Researcher: Which surface of the target does this nanobody cover? The target is an oxidoreductase from a Gammaproteobacteria bacterium.

Target sequence: MSRIILDGAITESTWTTVEAGADHSAANVLVTIDDYAADPGLQGRKDAGVWVAADDDIDRLQAHVGSLELIALHFPAFTDGRALSHATTLRMRMGYTGELRAIGDVRRDQIEHMLRCGINAFELPEGADVDAALDGLKEFSHSYQTSTNTPEPLFRKRS

Starting nanobody: QVQLQESGGGLVQAGGSLRLSCAASGNAANIIGMGWYRQAPGKEREFVAGILKNGIEAYADSVKGRFTISRDNAKNTVYLQMNSLKPEDTAVYYCAVLRPLFTGRIPMRFYWGQGTQVTVSS

Folding the sequences together gives this model.
Amino acid sequence: MSRIILDGAITESTWTTVEAGADHSAANVLVTIDDYAADPGLQGRKDAGVWVAADDDIDRLQAHVGSLELIALHFPAFTDGRALSHATTLRMRMGYTGELRAIGDVRRDQIEHMLRCGINAFELPEGADVDAALDGLKEFSHSYQTSTNTPEPLFRKRS
Amino acid sequence: QVQLQESGGGLVQAGGSLRLSCAASGNAANIIGMGWYRQAPGKEREFVAGILKNGIEAYADSVKGRFTISRDNAKNTVYLQMNSLKPEDTAVYYCAVLRPLFTGRIPMRFYWGQGTQVTVSS
Repeated sequence: MSRIILDGAITESTWTTVEAGADHSAANVLVTIDDYAADPGLQGRKDAGVWVAADDDIDRLQAHVGSLELIALHFPAFTDGRALSHATTLRMRMGYTGELRAIGDVRRDQIEHMLRCGINAFELPEGADVDAALDGLKEFSHSYQTSTNTPEPLFRKRS
Repeated sequence: QVQLQESGGGLVQAGGSLRLSCAASGNAANIIGMGWYRQAPGKEREFVAGILKNGIEAYADSVKGRFTISRDNAKNTVYLQMNSLKPEDTAVYYCAVLRPLFTGRIPMRFYWGQGTQVTVSS
């Protein structure tokens, strides 16, 4: 299990990525586009999704976006804009409304940028401080929506 | 709810231009993307162009170089400038808006306009 940020909340996730050609019989599995396209048994499962490499051909998912509930975008490096281009294409061109999850080199200071591209789930690398990452995202959301409103501190216990 | 108000459709000769606009109002906060789809009679709805809040644009191959999408974030309005129009561009053009649902863990939702007819005569 891993802790991820999904729709602005920390969530436990049991989803695992599976390499090309590997066994994908387990529940909550993210397979390659090739494996998903080649296996009608996967296409019928609600507990199967797809992970997308930055150099994958995203157009191959067009026929499947209506039935997919989870697509993960792999960031080989946080500076790689191809994964962000995939997010834009899935959301705006293909009309995908399911969970779009960033995996791989996902850094807390990049989550705001990824959110603006339509990504709504963030799996940070092992050892990352997910609570700190969420706090940073909440600060962004608050700053974006408001001008100079500063909430009153509530750290002192009231009697 | 998001309300979408489309304008700018009509009849034009091949080679001509039209400019579509779509204003989003009502519960329009947190719109992250706006765009256009089209549907010709007897065909499936197809993507035309989209623009995210951060300014990233996407175009269908059939319209690249001829159509330009733009966005006025202050007015929550998207525009589609259509130049060098061809009879193949004849369709109902639908405004599309992408935003998260208001509450809970419900994912992104598209909202659609009623459509505006574009007819390109040869």

Modeller: It covers a largely helical patch and the adjoining loops. All structures and outcomes here are computed predictions, not assay measurements. Numbering runs sequentially along each chain, without an antibody scheme.

The nanobody's framework residue Y37 hydrogen-bonds to the backbone of target M92, and its F47 rests on target M92 and R93. CDR2 lies over target T88, M92 and C117, while CDR3 meets target R91, M92, G95, T97 and G118.

Researcher: After M108V in CDR3, how well does the nanobody bind?

Modeller: Probably less well than before. Binder M108 lies against target R91 and G118, and with valine no reliable pose emerges. The short, branched side chain may lack methionine's reach. The starting design stays.

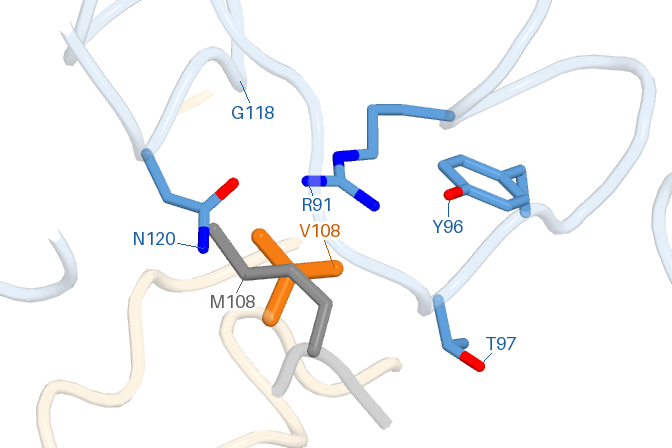
M108V, with the old side chain in gray, the new one in orange, and target R91, Y96, T97, G118 and N120 in blue. Dashes in these pictures mark polar contacts in a single prediction; the text goes by what most predictions agree on, which may be fewer bonds.

Researcher: Does pairing N54F with A58M in CDR2 reduce binding?

Modeller: No, it increases predicted binding. Binder N54 and A58 only graze the target, whereas F54 rests against target H113 and R116, and M58 spans target T88, T89 and M92. The pose shifts, bringing binder P107 onto target T97. The larger side chains plausibly bury more surface, though neither swap can be credited alone. Both carry forward.

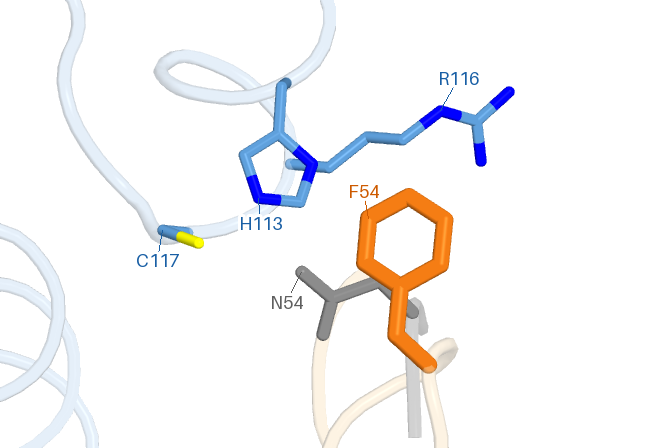
N54F beside target H113, R116 and C117.

Researcher: Would ordering T103S in CDR3 give me a better binder than I have now?

Modeller: No, a worse one is predicted, so T103 stays. It only brushes target D7, yet the serine variant has no dependable pose. The contacts don't explain the loss.

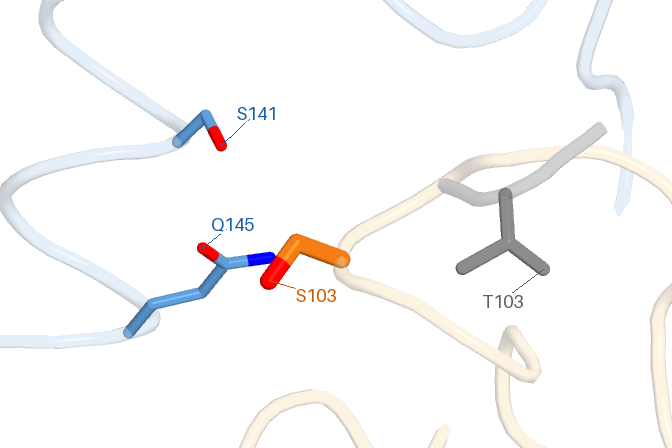
T103S laid onto the earlier design's pose, with target S141 and Q145.

Researcher: In what direction, if any, would M108W move binding?

Modeller: Sharply downward, by prediction. Methionine's fit against target R91 and G118 gives way to an uncertain placement of the nanobody. A rigid indole may be too bulky where a flexible chain fits, and M108 remains.

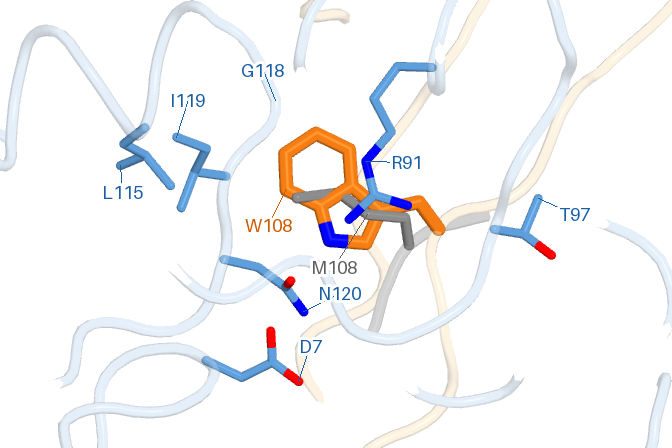
M108W among target D7, R91, L115 and G118.

Researcher: How well does it bind after F110H in CDR3?

Modeller: Probably less well than the best design so far. Binder F110 contacts target R91, M92, G95 and T97, while the variant cannot be placed with confidence. Histidine's smaller, more polar ring presumably covers that patch poorly.

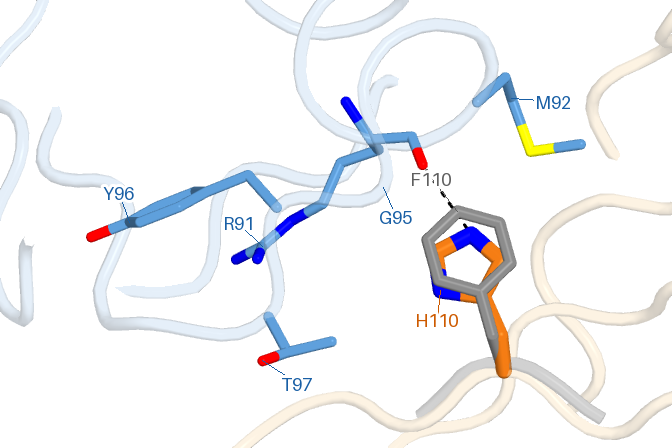
F110H with target R91, M92, G95, Y96 and T97.

Researcher: Does M108Y reduce binding?

Modeller: Yes, predicted binding falls a long way. No convincing pose replaces the one with methionine against target R91 and G118. Alongside valine and tryptophan, this suggests the site needs a long, slender side chain and tolerates bulk least.

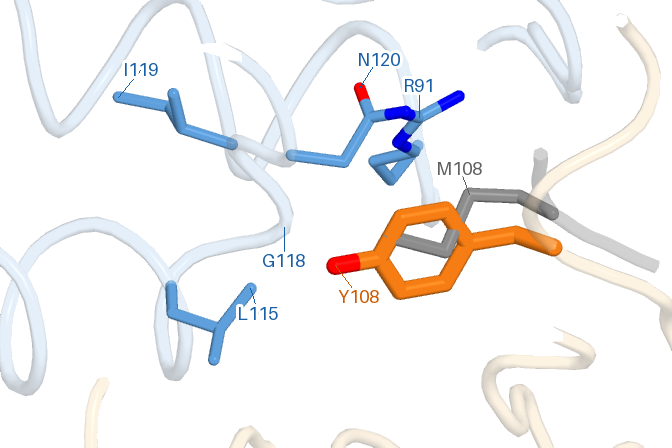
M108Y near target R91, L115, G118, I119 and N120.

Researcher: Would ordering L52W in CDR2 get me a better binder?

Modeller: Yes, a better one is expected. In the best design so far, binder L52 rests only on target T88. Tryptophan also reaches target R91, M92 and C117, so its broad ring seems to fill space that leucine leaves open.

The pose shifts too. Binder F102 meets target Q145, hydrogen-bonding through its own backbone, and binder R105 bonds to the backbone of target D7. Binder L98 leaves target M92, and binder P107 leaves target T97 and G98. W52 is kept.

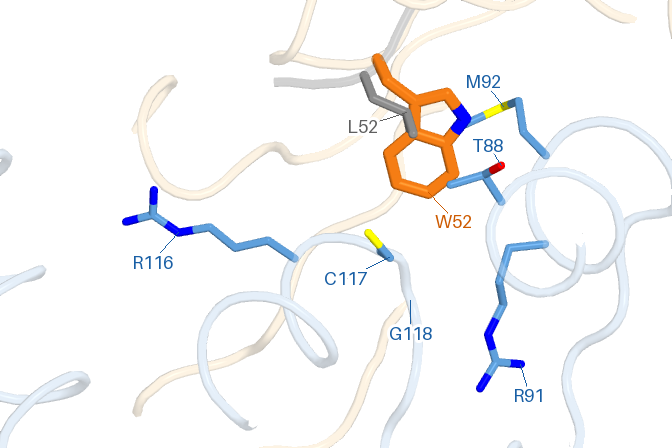
L52W with target T88, R91, M92 and C117.

Researcher: Which way, if any, would F110W move binding?

Modeller: Steeply downward in the prediction. Binder F110 now sits against target R91, G95 and T97, and tryptophan leaves the pose unresolved. Since histidine also loses, this patch appears to suit phenylalanine's particular size and nonpolar character. F110 stays.

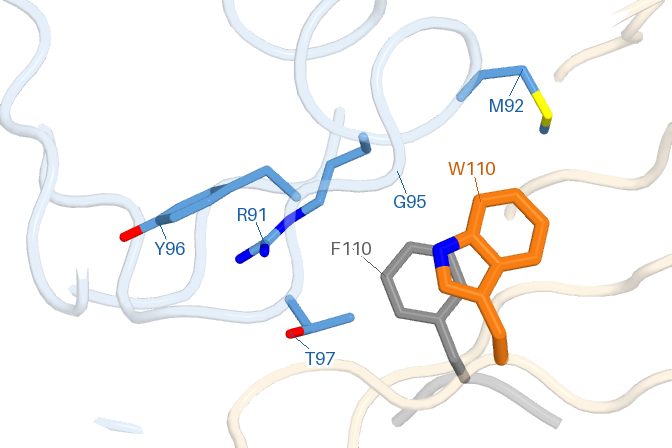
F110W beside target R91, M92, G95, Y96 and T97.

Researcher: After I32V in CDR1, how well does it bind?

Modeller: Probably far less well. Binder I32 leans on target R116, while valine, one carbon smaller, holds no lasting contact. The nanobody shifts: its M58 loses target T89, and its F102 loses target S141 and the hydrogen bond to Q145.

In exchange, binder Y37 bonds to the backbone of target R93, binder F102 meets target D7, and binder R105 forms a salt bridge with target E69. These apparently don't compensate. I32 may brace the pose, and it stays.

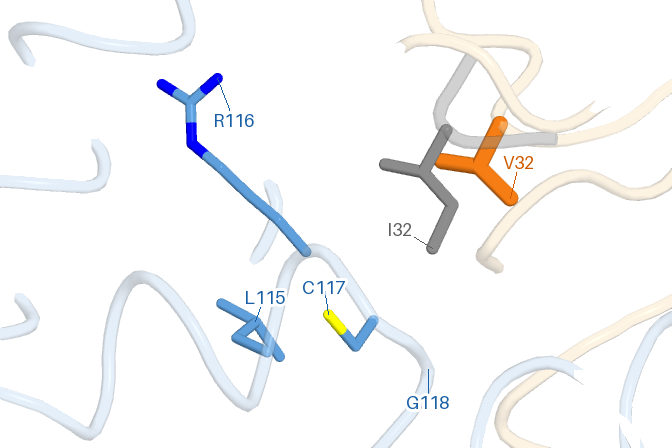
I32V near target L115, R116, C117 and G118.

Researcher: Does N27H in CDR1 reduce binding?

Modeller: No, predicted binding holds. Binder N27 hydrogen-bonds to target T148 and histidine makes no persistent contact, so that bond seems dispensable. With nothing gained, N27 remains.

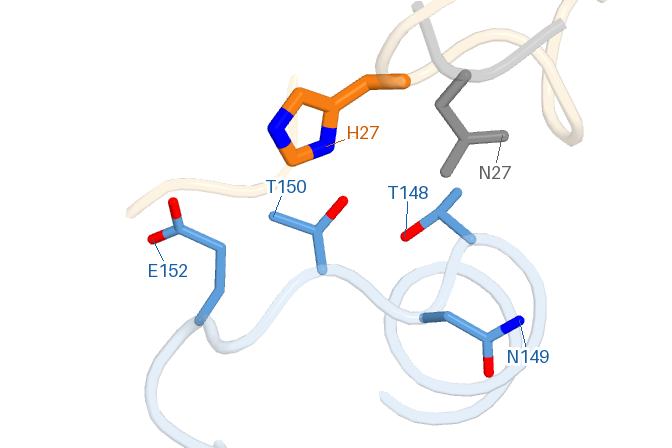
N27H with target T148, N149, T150 and E152.

Researcher: Would G35F in CDR1 be a better binder to order?

Modeller: No, it is predicted to be much worse and is set aside. Binder G35 lies just within reach of target M92, and the variant finds no credible pose. A ring probably crowds the space that methionine occupies.

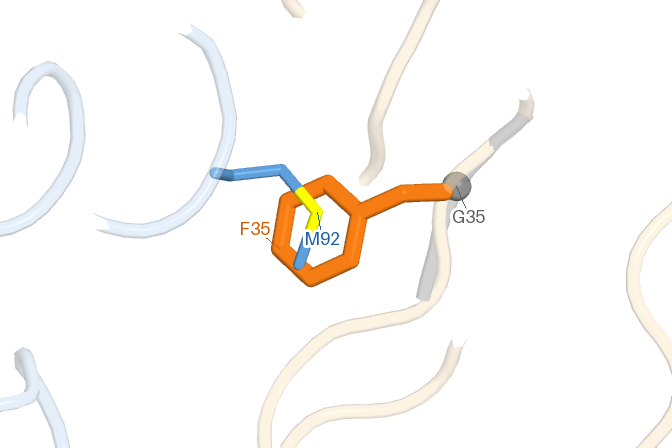
G35F laid onto the earlier design's pose, with target M92.

Researcher: In what direction, if any, does G50L in CDR2 take binding?

Modeller: Far downward, as modelled. Binder G50 also skims target M92, and leucine likewise leaves the placement uncertain. Having no side chain may be what makes room here, so a faint contact need not mean a gap to fill. G50 stays.

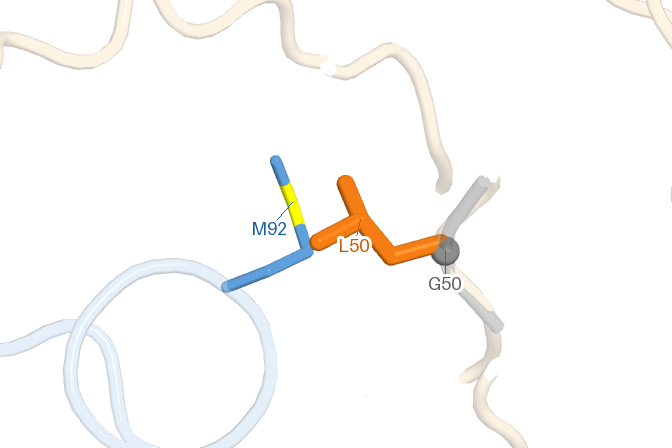
G50L laid onto the earlier design's pose, with target M92.

Researcher: How well does it bind with N27V in CDR1 and P100E in CDR3 together?

Modeller: Probably much less well. Binder V27 gives up the hydrogen bond to target T148. Binder P100 lightly touches target L115, whereas E100 lies against target Y144 and hydrogen-bonds to it. In the shifted pose, binder K53 and F54 also engage that tyrosine, but binder N30 stops packing against it. Binder M58 loses target T89, and binder F102 loses its bond to target Q145.

Removing proline may loosen CDR3, though the effects of the swaps cannot be separated. Neither is kept.

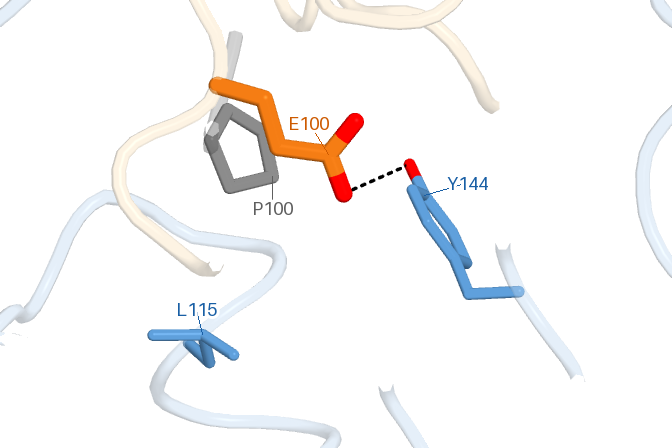
P100E with target L115 and Y144.

Researcher: Does N30W in CDR1 reduce binding?

Modeller: No, computed binding increases. Binder N30 touches target Y144 and bonds to it through the backbone, while W30 lies against target R116 and F140. Binder W52 trades its contact with target R91 for a hydrogen bond to the backbone of target R116. Binder K53 comes close to that same positive arginine, but the new aromatic packing plausibly outweighs any repulsion. W30 carries forward.

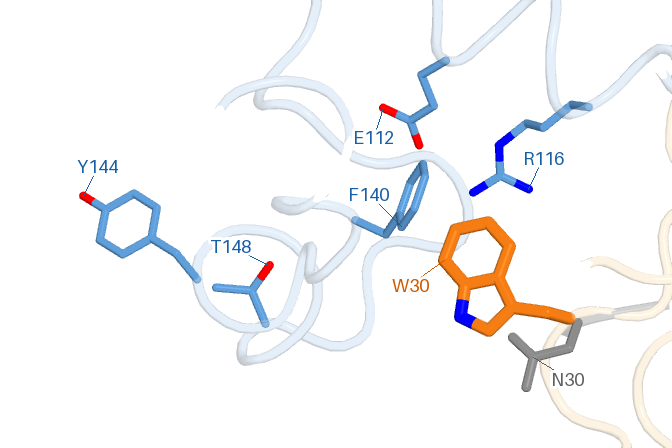
N30W among target E112, R116, F140, Y144 and T148.

Researcher: Would ordering G33A in CDR1 give me a better binder?

Modeller: Yes, the prediction is a better one. Binder G33 hardly reaches target M92, while alanine's methyl group settles against it, probably filling a small gap. Binder A29 gains a backbone hydrogen bond to target Y144, and binder W52 regains target R91 while losing its bond to target R116. This becomes the best design so far.

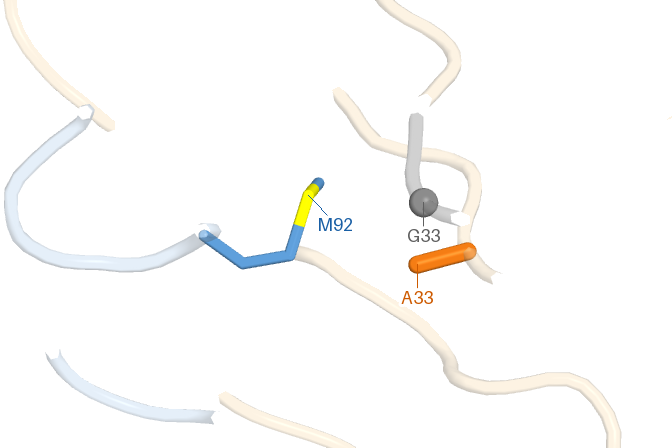
G33A beside target M92.

Researcher: Which way, if any, would A29S in CDR1 move binding?

Modeller: Neither way; predicted binding stays put. The backbone of binder A29 bonds to target Y144, which serine only brushes. That bond seems to contribute little, and A29 is retained.

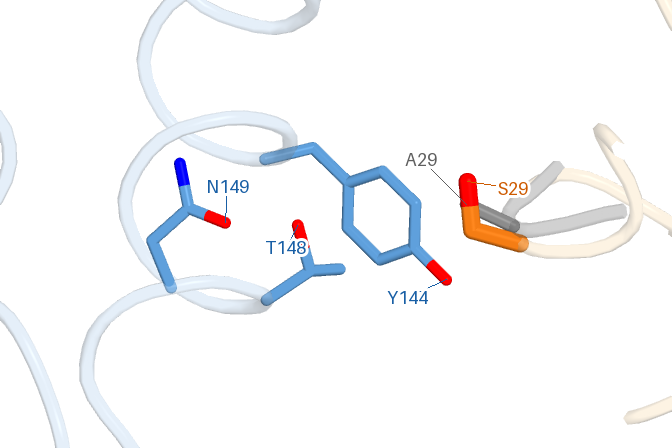
A29S near target Y144, T148 and N149.

Researcher: Which design is best overall?

Modeller: The one carrying N30W, G33A, L52W, N54F and A58M. It is predicted to bind far better than the start, with a confidently modelled interface.

Its sequence: QVQLQESGGGLVQAGGSLRLSCAASGNAAWIIAMGWYRQAPGKEREFVAGIWKFGIEMYADSVKGRFTISRDNAKNTVYLQMNSLKPEDTAVYYCAVLRPLFTGRIPMRFYWGQGTQVTVSS

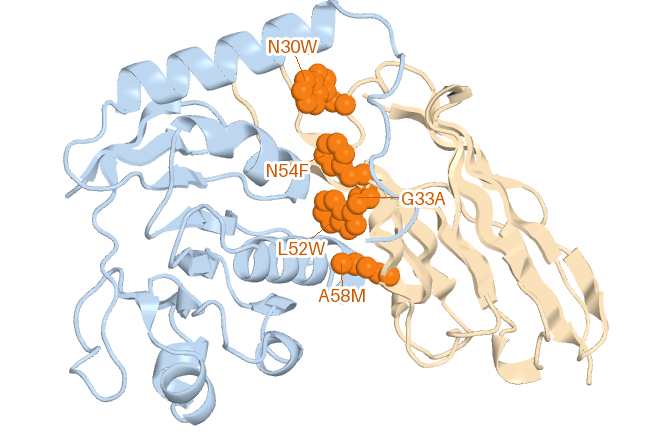
The whole final complex, with the target pale blue, the binder pale orange and the side chains that differ from the start as orange spheres.

Researcher: What does this target want from a binder?

Modeller: The predictions favor closely fitted, mostly nonpolar packing on the target helix from T88 to R93. Binder A33, F47 and W52 surround target M92, binder Y37 bonds to its backbone, and binder M58 covers target T88 and T89. Toward target R116, F140 and Y144, they favor tryptophan at binder position 30 and isoleucine at 32. Binder F54 joins in, though it is supported only as a pair with M58.

In CDR3, they favor flexible methionine at 108, now against target L115 and G118, and phenylalanine at 110, against target R91, G95 and T97. Binder F102 covers target S141 and Q145, while binder R105 and I106 hydrogen-bond to the target's backbone around D7.

They argue against bulk at binder G35 and G50, aromatic rings or valine at 108, histidine or tryptophan at 110, trimming I32 or T103, and combining N27V with P100E. The hydrogen bonds from binder positions 27 and 29 appear optional. Overall, the predictions favor size matched to the space: large rings at binder positions 30 and 52, a methyl group at 33, and glycine at 35 and 50.